# Changing an antibody Fv against acylphosphatase

Target, acylphosphatase from Candidatus Marinimicrobia: MTDIRLRLSVQGVVQGVGFRWSTKRAADQLNLTGWVRNESDGSVTAEVEGDPGLIQSFIDELETGNRFAHVTRIDKLPVELVHDSSSFHILH

Starting Fv (numbered sequentially along each chain, with H: for heavy, L: for light and no prefix for target residues): VH: QVQLVQSGAEVKKPGSSVKVSCKASGGSSSNSGIGWVRQAPGQGLEWVGSVFPLADIPNYARKFQGRVTITADKSSNIAYMELTSLRFEDTAVYYCARQRVRYDPSSPFTVSPYMDVWGQGTTVTVSS VL: QSALTQPPSASGSPGQSVTISCTGTYNDVGRLKGVSWYQQHAGKVPKLMIFEDSKRPSGVPDRFSGSKSGNTASLTVSGLQAEDEADYYCSSLASNPAYIVFGGGTKLTVL

Predicted complex (target, then binder):
Amino acid sequence: MTDIRLRLSVQGVVQGVGFRWSTKRAADQLNLTGWVRNESDGSVTAEVEGDPGLIQSFIDELETGNRFAHVTRIDKLPVELVHDSSSFHILH
Amino acid sequence: QVQLVQSGAEVKKPGSSVKVSCKASGGSSSNSGIGWVRQAPGQGLEWVGSVFPLADIPNYARKFQGRVTITADKSSNIAYMELTSLRFEDTAVYYCARQRVRYDPSSPFTVSPYMDVWGQGTTVTVSS
Amino acid sequence: QSALTQPPSASGSPGQSVTISCTGTYNDVGRLKGVSWYQQHAGKVPKLMIFEDSKRPSGVPDRFSGSKSGNTASLTVSGLQAEDEADYYCSSLASNPAYIVFGGGTKLTVL
Repeated sequence: MTDIRLRLSVQGVVQGVGFRWSTKRAADQLNLTGWVRNESDGSVTAEVEGDPGLIQSFIDELETGNRFAHVTRIDKLPVELVHDSSSFHILH
Repeated sequence: QVQLVQSGAEVKKPGSSVKVSCKASGGSSSNSGIGWVRQAPGQGLEWVGSVFPLADIPNYARKFQGRVTITADKSSNIAYMELTSLRFEDTAVYYCARQRVRYDPSSPFTVSPYMDVWGQGTTVTVSS
Repeated sequence: QSALTQPPSASGSPGQSVTISCTGTYNDVGRLKGVSWYQQHAGKVPKLMIFEDSKRPSGVPDRFSGSKSGNTASLTVSGLQAEDEADYYCSSLASNPAYIVFGGGTKLTVL
């Protein structure tokens, strides 16, 4: 199974609610690499790399897994693999 | 060297649909996408949508959502764009292009999508 | 309506420099993302001239240069030649949703 990498744009009530931490926890549990960052427009941007099926589970968890967040949309952009990531990071 | 060869010209009636193919040859397509761009006569370039074959995750321009389906067959290296409920204004040349994304070296988290290899174009004419 | 605004036309005499602008507009919150530029001669397929704001693919002359400042990208064609007469399109990633957009195009005329 060939790994993929997605750039994600997460819209909704997603800042100030622990969303980046719950995102990292989900990625770590699924052995996915990448990063997550808050944006100045109130959205959250992430990149996630790994098995396509596990990435789908990760996206599902982002949509519903934080009871303080309200995700209204996740836009997905496939991007080139990095291969250099060893874990999933919160960027500030 | 990657080449993209598209299916031939189509003449369609209003209300019908068209399916354009784009075959990639000569190189790896596993880590790149196929974008679809159209150009009406005398008009500019308009992005229709894209797909990455490995992810099978299409992205569509908002204008085309509900009318367009973009797919890829990994085993044959062929991507398809199907546009339904055709109207006269859908008359255009439809291009496929290899879509790449790069990180900016000075800002490694910035994506910079671009289309570096283009198919020859497929003319779709919607006429009654 | 395009999220990227270009002037509809530009012109210059041979040997001069011409700059074509591309400005992010509606729904372009924050910064204009990485920009690519395409040249299209009449009746031909588009050709990538610049990617990642300022990089040139192999085979593109160095008289084509790209830059970006704030929310405006620029393509500069120096040493203008007759074969530079073409349509030029900028393209970038729209902020919300994350889709690709093209500018409306600029017809460059060599006088």

All structures and binding outcomes here are computed predictions rather than measurements.

## H:Phe109→Ile and L:Val29→Gly

Suppose these changes are introduced into the binder. What happens to its binding?

Prediction: It probably weakens, so the starting Fv remains the baseline.

H:Phe109 packs against Trp35 and Leu91 while its backbone hydrogen-bonds to Arg7. L:Val29 has no steady contact with the target. The mutant cannot be placed reliably, so it is only an inference that isoleucine, branched close to the backbone, fits this patch poorly.

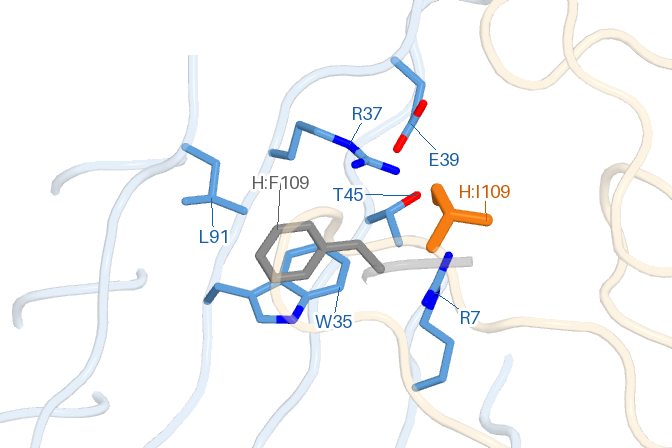
H:Phe109→Ile laid onto the baseline pose near Arg7, Trp35 and Leu91, with the old side chain gray, the new one orange and target residues blue. In every panel, a dashed line is a polar contact in that particular model; the text goes by what most predictions agree on, which may be fewer bonds.

## H:Arg100→Asn and L:Asn96→Leu

Does binding survive this pair of changes intact?

Prediction: No, it weakens.

In the baseline, H:Arg100 forms a salt bridge with Glu80, and L:Asn96 hydrogen-bonds to Gln11. Asparagine lacks the charge for the first interaction, and leucine lacks the polar group for the second. Either loss could matter, but the mutant's pose is too uncertain to tell.

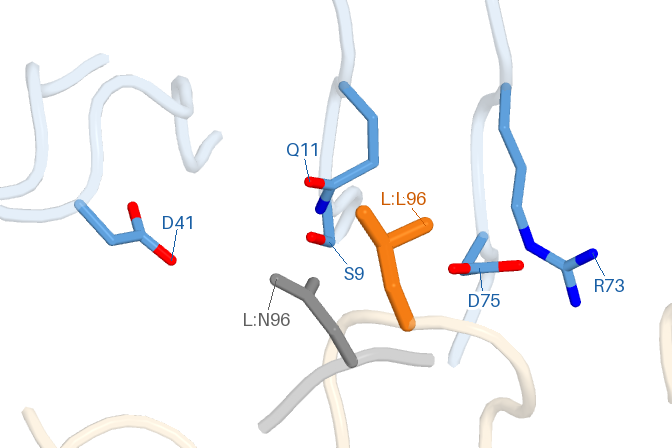
L:Asn96→Leu near Ser9, Gln11 and Asp75.

## H:Asn31→Ile, H:Leu54→Ser and H:Ala55→Met

Might this mutant be expected to bind the target more poorly?

Prediction: Yes, poorer binding is expected.

H:Asn31 rests on Leu81, H:Leu54 on Thr2 and H:Ala55 on Ile4. Serine offers less nonpolar surface, and methionine needs much more room than alanine. The fit may suffer, although no dependable pose emerges to show how.

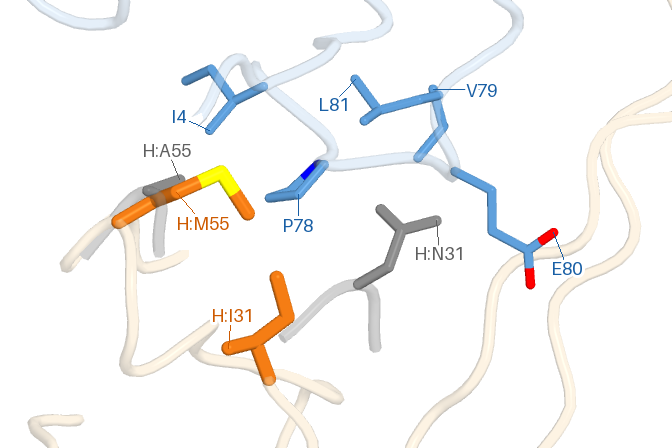
H:Ala55→Met and H:Asn31→Ile near Ile4, Pro78 and Leu81.

## H:Tyr103→Glu and L:Val29→Ile

What is the call on these changes: keep, cut, or indifferent?

Prediction: Cut; modelled binding worsens.

H:Tyr103, in CDR-H3, lies against Glu47 and Val82, while L:Val29 has no regular target partner. The mutant has no trustworthy pose, but replacing a ring with a negative charge beside Glu47 plausibly trades packing for repulsion.

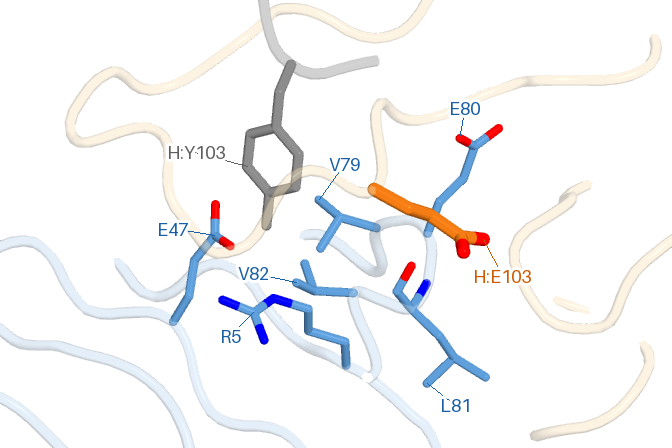
H:Tyr103→Glu laid onto the baseline pose near Arg5, Glu47 and Val82.

## H:Tyr103→Arg, H:Pro113→Ala and L:Pro97→Tyr

Could these changes cost the binder some of its grip on the target?

Prediction: No, the modelled grip tightens greatly. This mutant becomes the baseline.

Where tyrosine packed against Glu47 and Val82, H:Arg103 makes a salt bridge with Glu47, despite the nearby positive charges of Arg5 and Arg7. In CDR-L3, L:Tyr97 exchanges proline's contact with Asp75 for packing against Arg7 and Leu77, whose aliphatic portions suit a broad ring. Neither residue at H:113 engages the target steadily.

Elsewhere, L:Asn96 gains a hydrogen bond to Asp75, and L:Tyr99 gains one to Arg73. The salt bridge and ring packing may both help, but their shares cannot be separated.

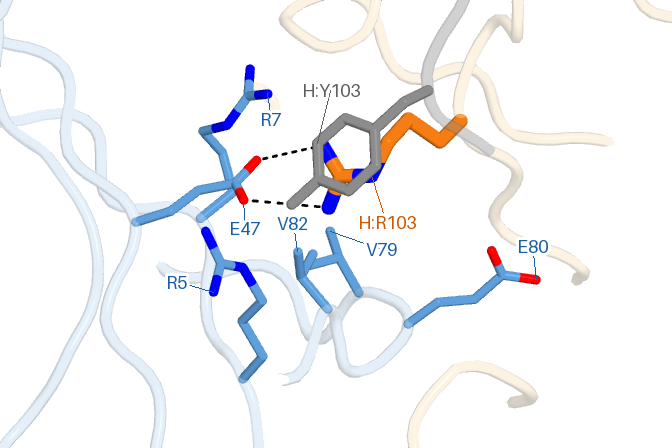
H:Tyr103→Arg near Arg5, Arg7, Glu47 and Glu80.

## H:Asn31→Arg and H:Val101→Arg

Do these changes make a better or a worse binder?

Prediction: A far worse binder.

In the new baseline, H:Asn31 contacts Val79 and Glu80, and H:Val101 sits against Leu77. Long, charged arginines may be hard to accommodate along this largely nonpolar stretch. With no reliable placement for the mutant, that remains conjecture.

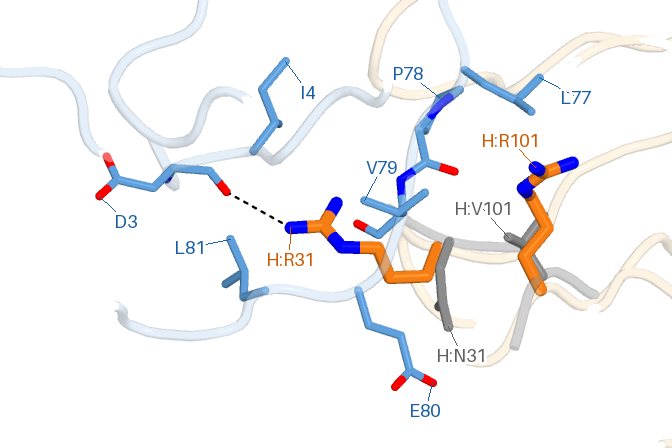
H:Val101→Arg and H:Asn31→Arg near Leu77, Val79 and Glu80.

## H:Phe109→Leu and L:Tyr99→Glu

Suppose this pair is introduced. What happens to binding?

Prediction: It likely improves. Both changes join the baseline.

H:Leu109 keeps phenylalanine's backbone hydrogen bond to Arg7 and its packing against Trp35, Arg37 and Leu91. L:Glu99 gives up tyrosine's hydrogen bond to Arg73 without finding another steady partner, and L:Asn96 loses its bond to Asp75. Leucine may fit the patch more comfortably, but the contacts do not explain the gain.

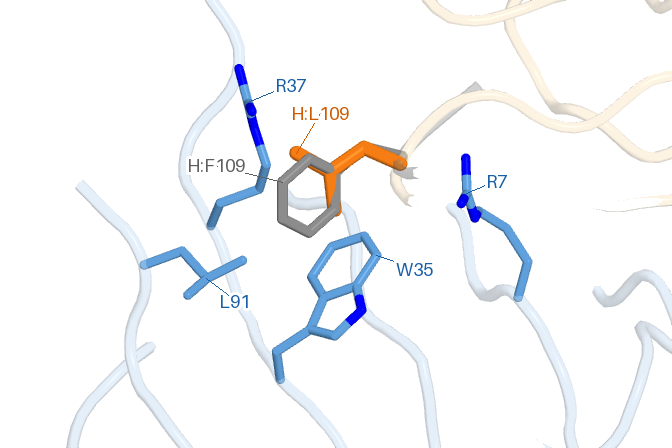
H:Phe109→Leu near Arg7, Trp35, Arg37 and Leu91.

## H:Asn31→Arg and L:Tyr97→Asp

Does binding come through these changes intact?

Prediction: No, it weakens.

L:Asp97 stays against Arg7 and adds a salt bridge to it, but loses tyrosine's contact with Leu77. H:Arg31 meets Leu81 where asparagine met Glu80. Although H:Leu54 and H:Arg103 also gain packing, the balance is unfavorable. A charge pair may be a poor substitute for the ring, or H:Arg31 may be responsible.

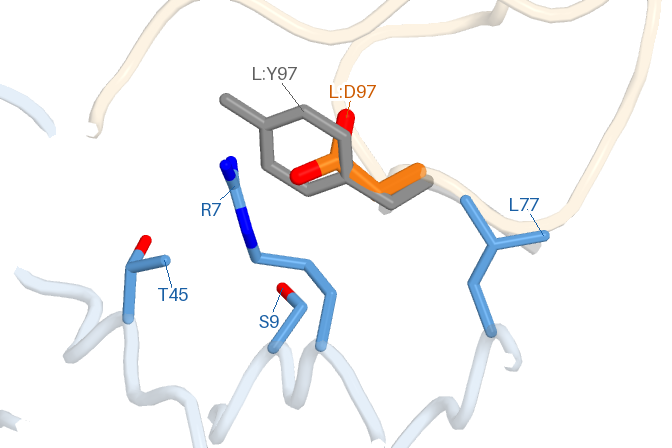
L:Tyr97→Asp near Arg7, Thr45 and Leu77.

## L:Arg31→Lys and L:Ser95→Arg

Might this mutant bind more poorly?

Prediction: No; binding should be similar. The baseline stays.

L:Ser95 only grazes Ser9, whereas the longer L:Arg95 reaches Asp41 and forms a salt bridge. L:Asn96 regains its hydrogen bond to Asp75, and neither residue at L:31 holds a steady contact. The cost of stripping water from these polar groups may cancel the benefit of pairing them.

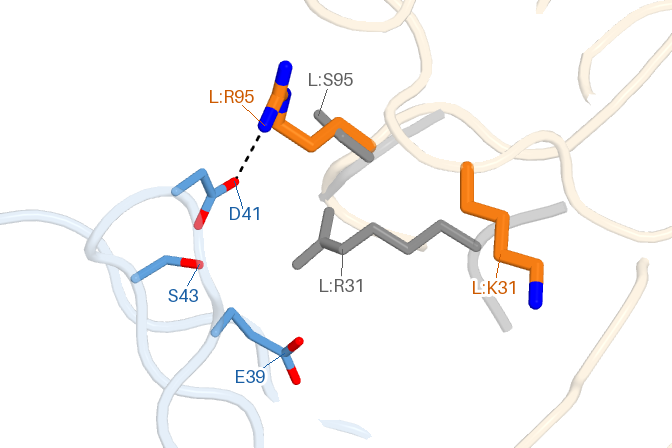
L:Ser95→Arg and L:Arg31→Lys with Glu39, Asp41 and Ser43.

## H:Arg103→Tyr, H:Leu109→Phe and L:Tyr97→Phe

Keep, cut, or indifferent: what is the call on this mutant?

Prediction: Cut; computed binding worsens.

H:Tyr103 packs broadly and hydrogen-bonds to Arg5 and Glu47, but lacks arginine's salt bridge with Glu47 and its hydrogen bonds with Glu80. H:Phe109 loses touch with Arg37, as does H:Val101 with Val79. L:Phe97 retains Arg7 and Leu77 while adding Leu8, Ser9 and Thr45. The wider packing apparently fails to offset the losses in CDR-H3.

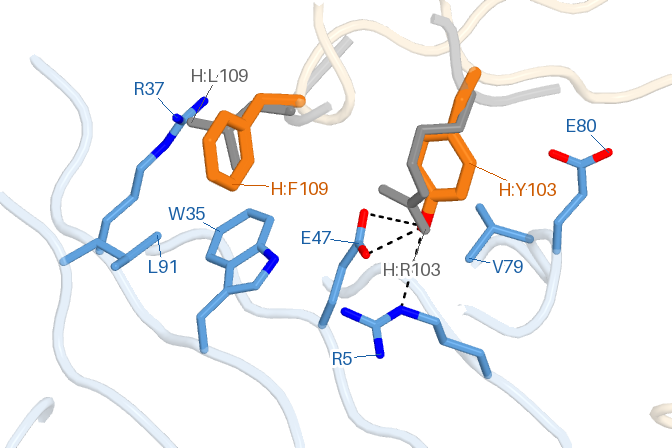
H:Arg103→Tyr and H:Leu109→Phe near Trp35, Arg37, Glu47 and Glu80.

## H:Leu54→Val, H:Val101→Phe and H:Arg103→Asn

Could this combination cost the binder some of its grip?

Prediction: Yes, the modelled grip loosens sharply.

The short, neutral H:Asn103 hydrogen-bonds to Glu47 but forfeits the salt bridge and the bonds with Glu80. H:Phe101 contacts Leu77 and Val79 just as valine does, and H:Val54 brushes Asp3 and Ile4, where leucine has no steady contact.

H:Phe52 loses Leu77 and L:Asn96 loses Asp75, although H:Arg100 gains a salt bridge with Glu80. Weaker anchoring at H:103 and crowding at H:101 are both possible causes.

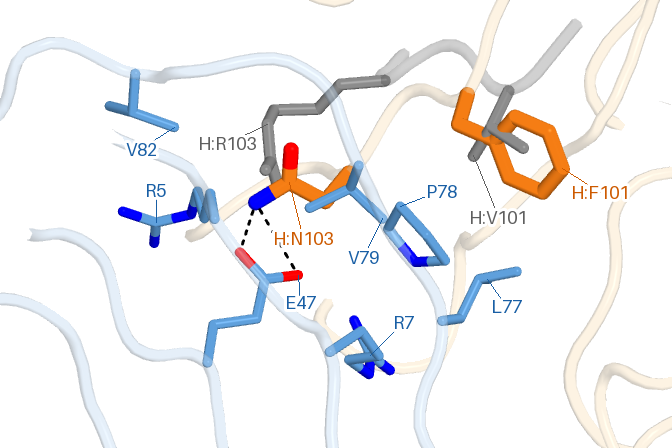
H:Arg103→Asn and H:Val101→Phe near Glu47, Leu77 and Val79.

## H:Arg103→Leu, L:Gly34→Pro and L:Tyr97→Phe

Is this mutant a better or a worse binder?

Prediction: Neither; it stays comparable and is not carried forward.

H:Leu103 cannot form a salt bridge with Glu47, but it packs against Val79 and Glu80 and keeps the backbone hydrogen bond to Glu80. L:Phe97 preserves the contacts with Arg7 and Leu77 and adds Thr45. L:34 has no steady target contact either way, while H:Pro108 gains a backbone bond to Arg7. The salt bridge therefore seems replaceable, at least alongside these changes.

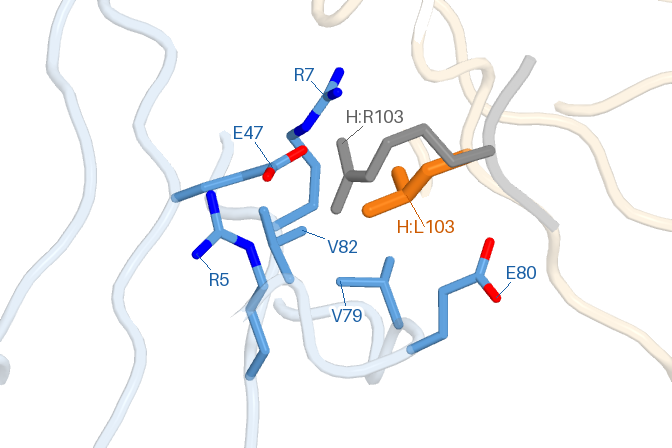
H:Arg103→Leu near Glu47, Val79 and Glu80.

## H:Leu109→Phe and L:Tyr97→Pro

Suppose both positions return to their starting residues. What happens to binding?

Prediction: It probably weakens.

H:Phe109 has the same partners as leucine. L:Pro97, however, rests on Ser9 and gives up tyrosine's packing against Arg7 and Leu77. That loss is a plausible cause, even with L:Asn96 again bonded to Asp75, though the fit at H:109 may also contribute.

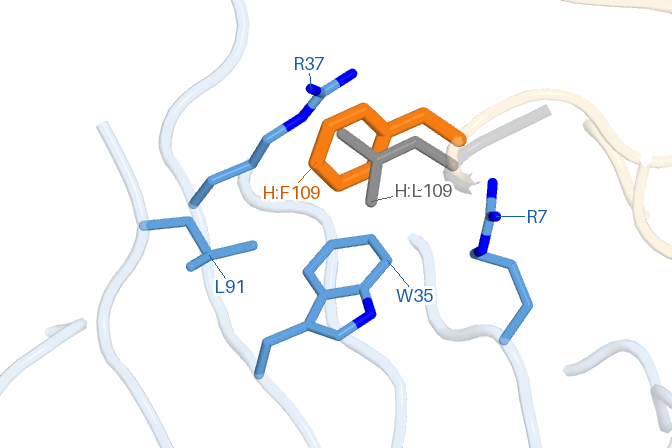
H:Leu109→Phe near Arg7, Trp35, Arg37 and Leu91.

## H:Leu109→Arg, H:Thr110→Glu and L:Ala98→His

Does binding survive this combination intact?

Prediction: No, it weakens.

H:Arg109 keeps the backbone bond to Arg7 and the contacts with Trp35 and Leu91, but no longer lies against Arg37. H:Glu110 forms a salt bridge with Arg37, whereas threonine only skims Arg7. L:His98 touches Asp75 as alanine does. Placing a charge on the nonpolar patch may be costly, as may the packing lost at H:Val101 and L:Asn96.

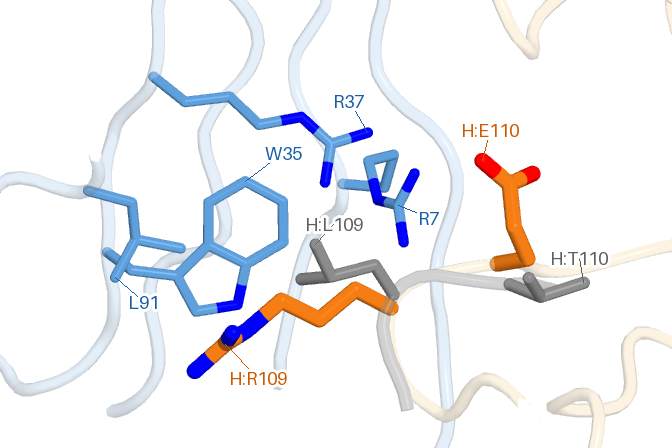
H:Leu109→Arg and H:Thr110→Glu near Trp35, Arg37 and Leu91.

## H:Ile57→Met and H:Val101→Ile

Should poorer binding be expected from this mutant?

Prediction: No; binding should be similar, leaving the baseline unchanged.

In CDR-H2, H:Met57 keeps isoleucine's contacts with Leu6 and Pro78 and adds Lys76. H:Ile101 holds Leu77 but loses Val79, while L:Leu32 picks up Arg37. Both changes preserve nonpolar character, which may explain why they are tolerated together.

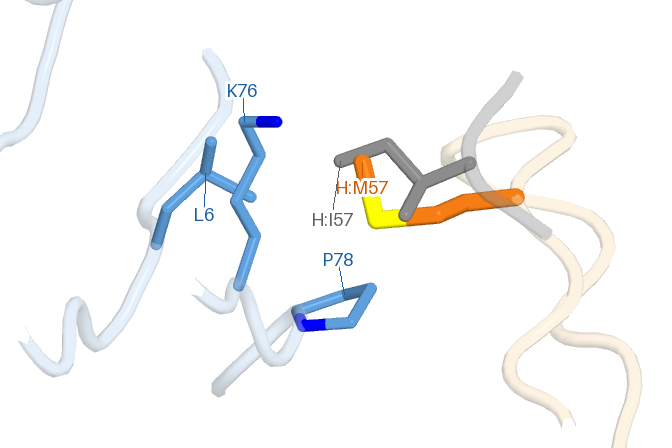
H:Ile57→Met near Leu6, Lys76 and Pro78.

## L:Asn96→Arg and L:Tyr97→Glu

What is the call on this CDR-L3 pair: keep, cut, or indifferent?

Prediction: Cut; modelled binding is much worse.

L:Arg96 leaves asparagine's place against Asp75, gaining a salt bridge with Asp41, contact with Gln11 and a backbone bond to Ser9. L:Glu97 abandons Arg7 and Leu77 and scarcely reaches Arg73 and Asp75. New polar contacts again appear unable to make up for the missing ring.

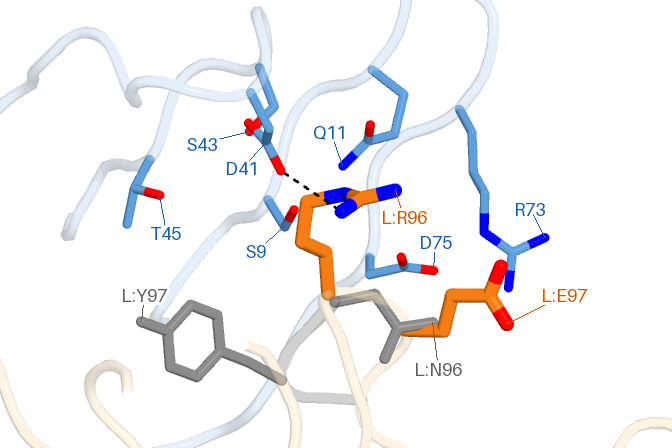
L:Asn96→Arg and L:Tyr97→Glu near Ser9, Asp41, Arg73 and Asp75.

## H:Ser30→Arg, H:Arg102→Glu and L:Arg31→Glu

Could these changes loosen the binder's grip?

Prediction: No, the computed grip stays about as before, and the baseline stands.

H:Ser30 grazes Pro78, and arginine extends that light contact to Asp3, Ile4 and Leu81. H:Glu102 loses arginine's faint touch on Glu80, while L:Glu31 newly brushes Arg37. These positions seem too peripheral for their charges to matter much.

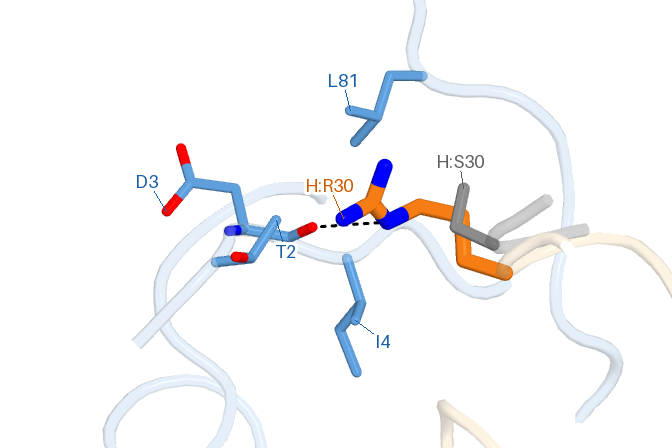
H:Ser30→Arg near Asp3, Ile4 and Leu81.

## H:Asn59→Tyr, H:Thr110→Asp and L:Arg31→His

Do these changes turn the baseline into a better or a worse binder?

Prediction: A much worse binder.

H:Tyr59 keeps asparagine's hydrogen bond to the Lys76 backbone and adds packing against Pro78. H:Asp110 skims Arg7 as threonine does, and L:His31 just reaches Glu39. Elsewhere, H:Asn31 loses Glu80, and both L:Asn96 and L:Ala98 lose Asp75. The binder may shift, but the contacts at the changed positions do not explain so large a drop.

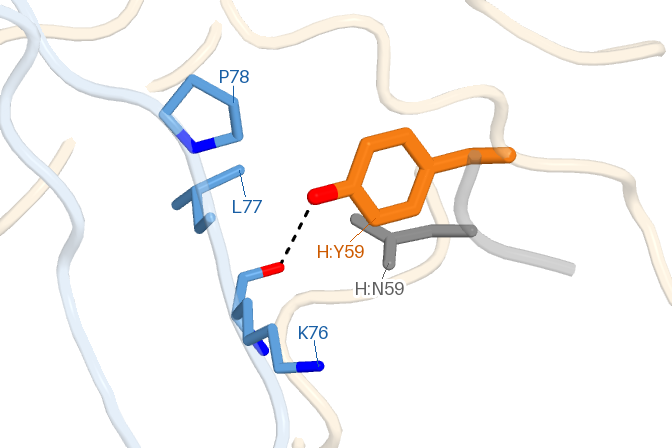
H:Asn59→Tyr near Lys76, Leu77 and Pro78.

## The best design and what the predictions favor

The best design carries H:Tyr103→Arg, H:Phe109→Leu, H:Pro113→Ala, L:Pro97→Tyr and L:Tyr99→Glu. It is predicted to bind far better than the starting Fv, with moderate confidence in the modelled interface.

Its sequence: VH: QVQLVQSGAEVKKPGSSVKVSCKASGGSSSNSGIGWVRQAPGQGLEWVGSVFPLADIPNYARKFQGRVTITADKSSNIAYMELTSLRFEDTAVYYCARQRVRRDPSSPLTVSAYMDVWGQGTTVTVSS VL: QSALTQPPSASGSPGQSVTISCTGTYNDVGRLKGVSWYQQHAGKVPKLMIFEDSKRPSGVPDRFSGSKSGNTASLTVSGLQAEDEADYYCSSLASNYAEIVFGGGTKLTVL

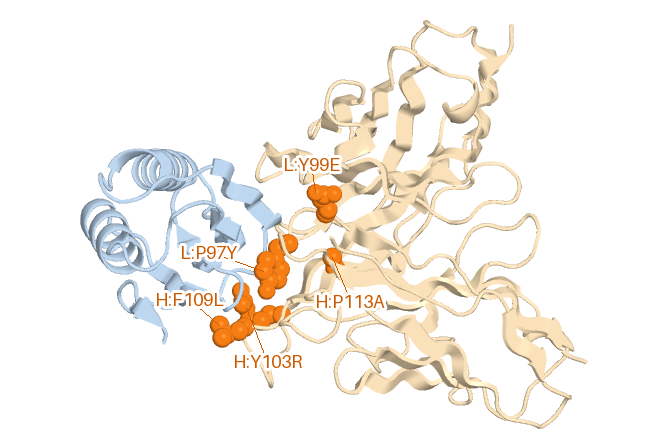
The whole final complex, with the target pale blue, the binder pale orange and side chains that differ from the start as orange spheres.

Every mutant combines changes, so preferences at single positions are inferences. In CDR-H3, the predictions favor leucine at H:109, lying against Trp35, Arg37 and Leu91 with its backbone bonded to Arg7. At H:103 they favor a residue that keeps the backbone bond to Glu80: arginine, which also pairs with Glu47, or possibly leucine. At L:97 they favor an aromatic ring spanning Arg7 and Leu77.

Around these positions, the favored design covers the stretch from Leu77 to Val79 with nonpolar side chains from H:Phe52, H:Ala55, H:Ile57, H:Val101 and L:Leu93. H:Asn59 bonds to the Lys76 backbone, and L:Asn96 and L:Ala98 rest against Asp75.

The predictions disfavor mutants with an acidic residue at L:97, H:103 or H:110, arginine at H:31 or H:109, or a much larger side chain at H:101. They favor preserving the central packing and backbone hydrogen bonds over adding salt bridges around the rim.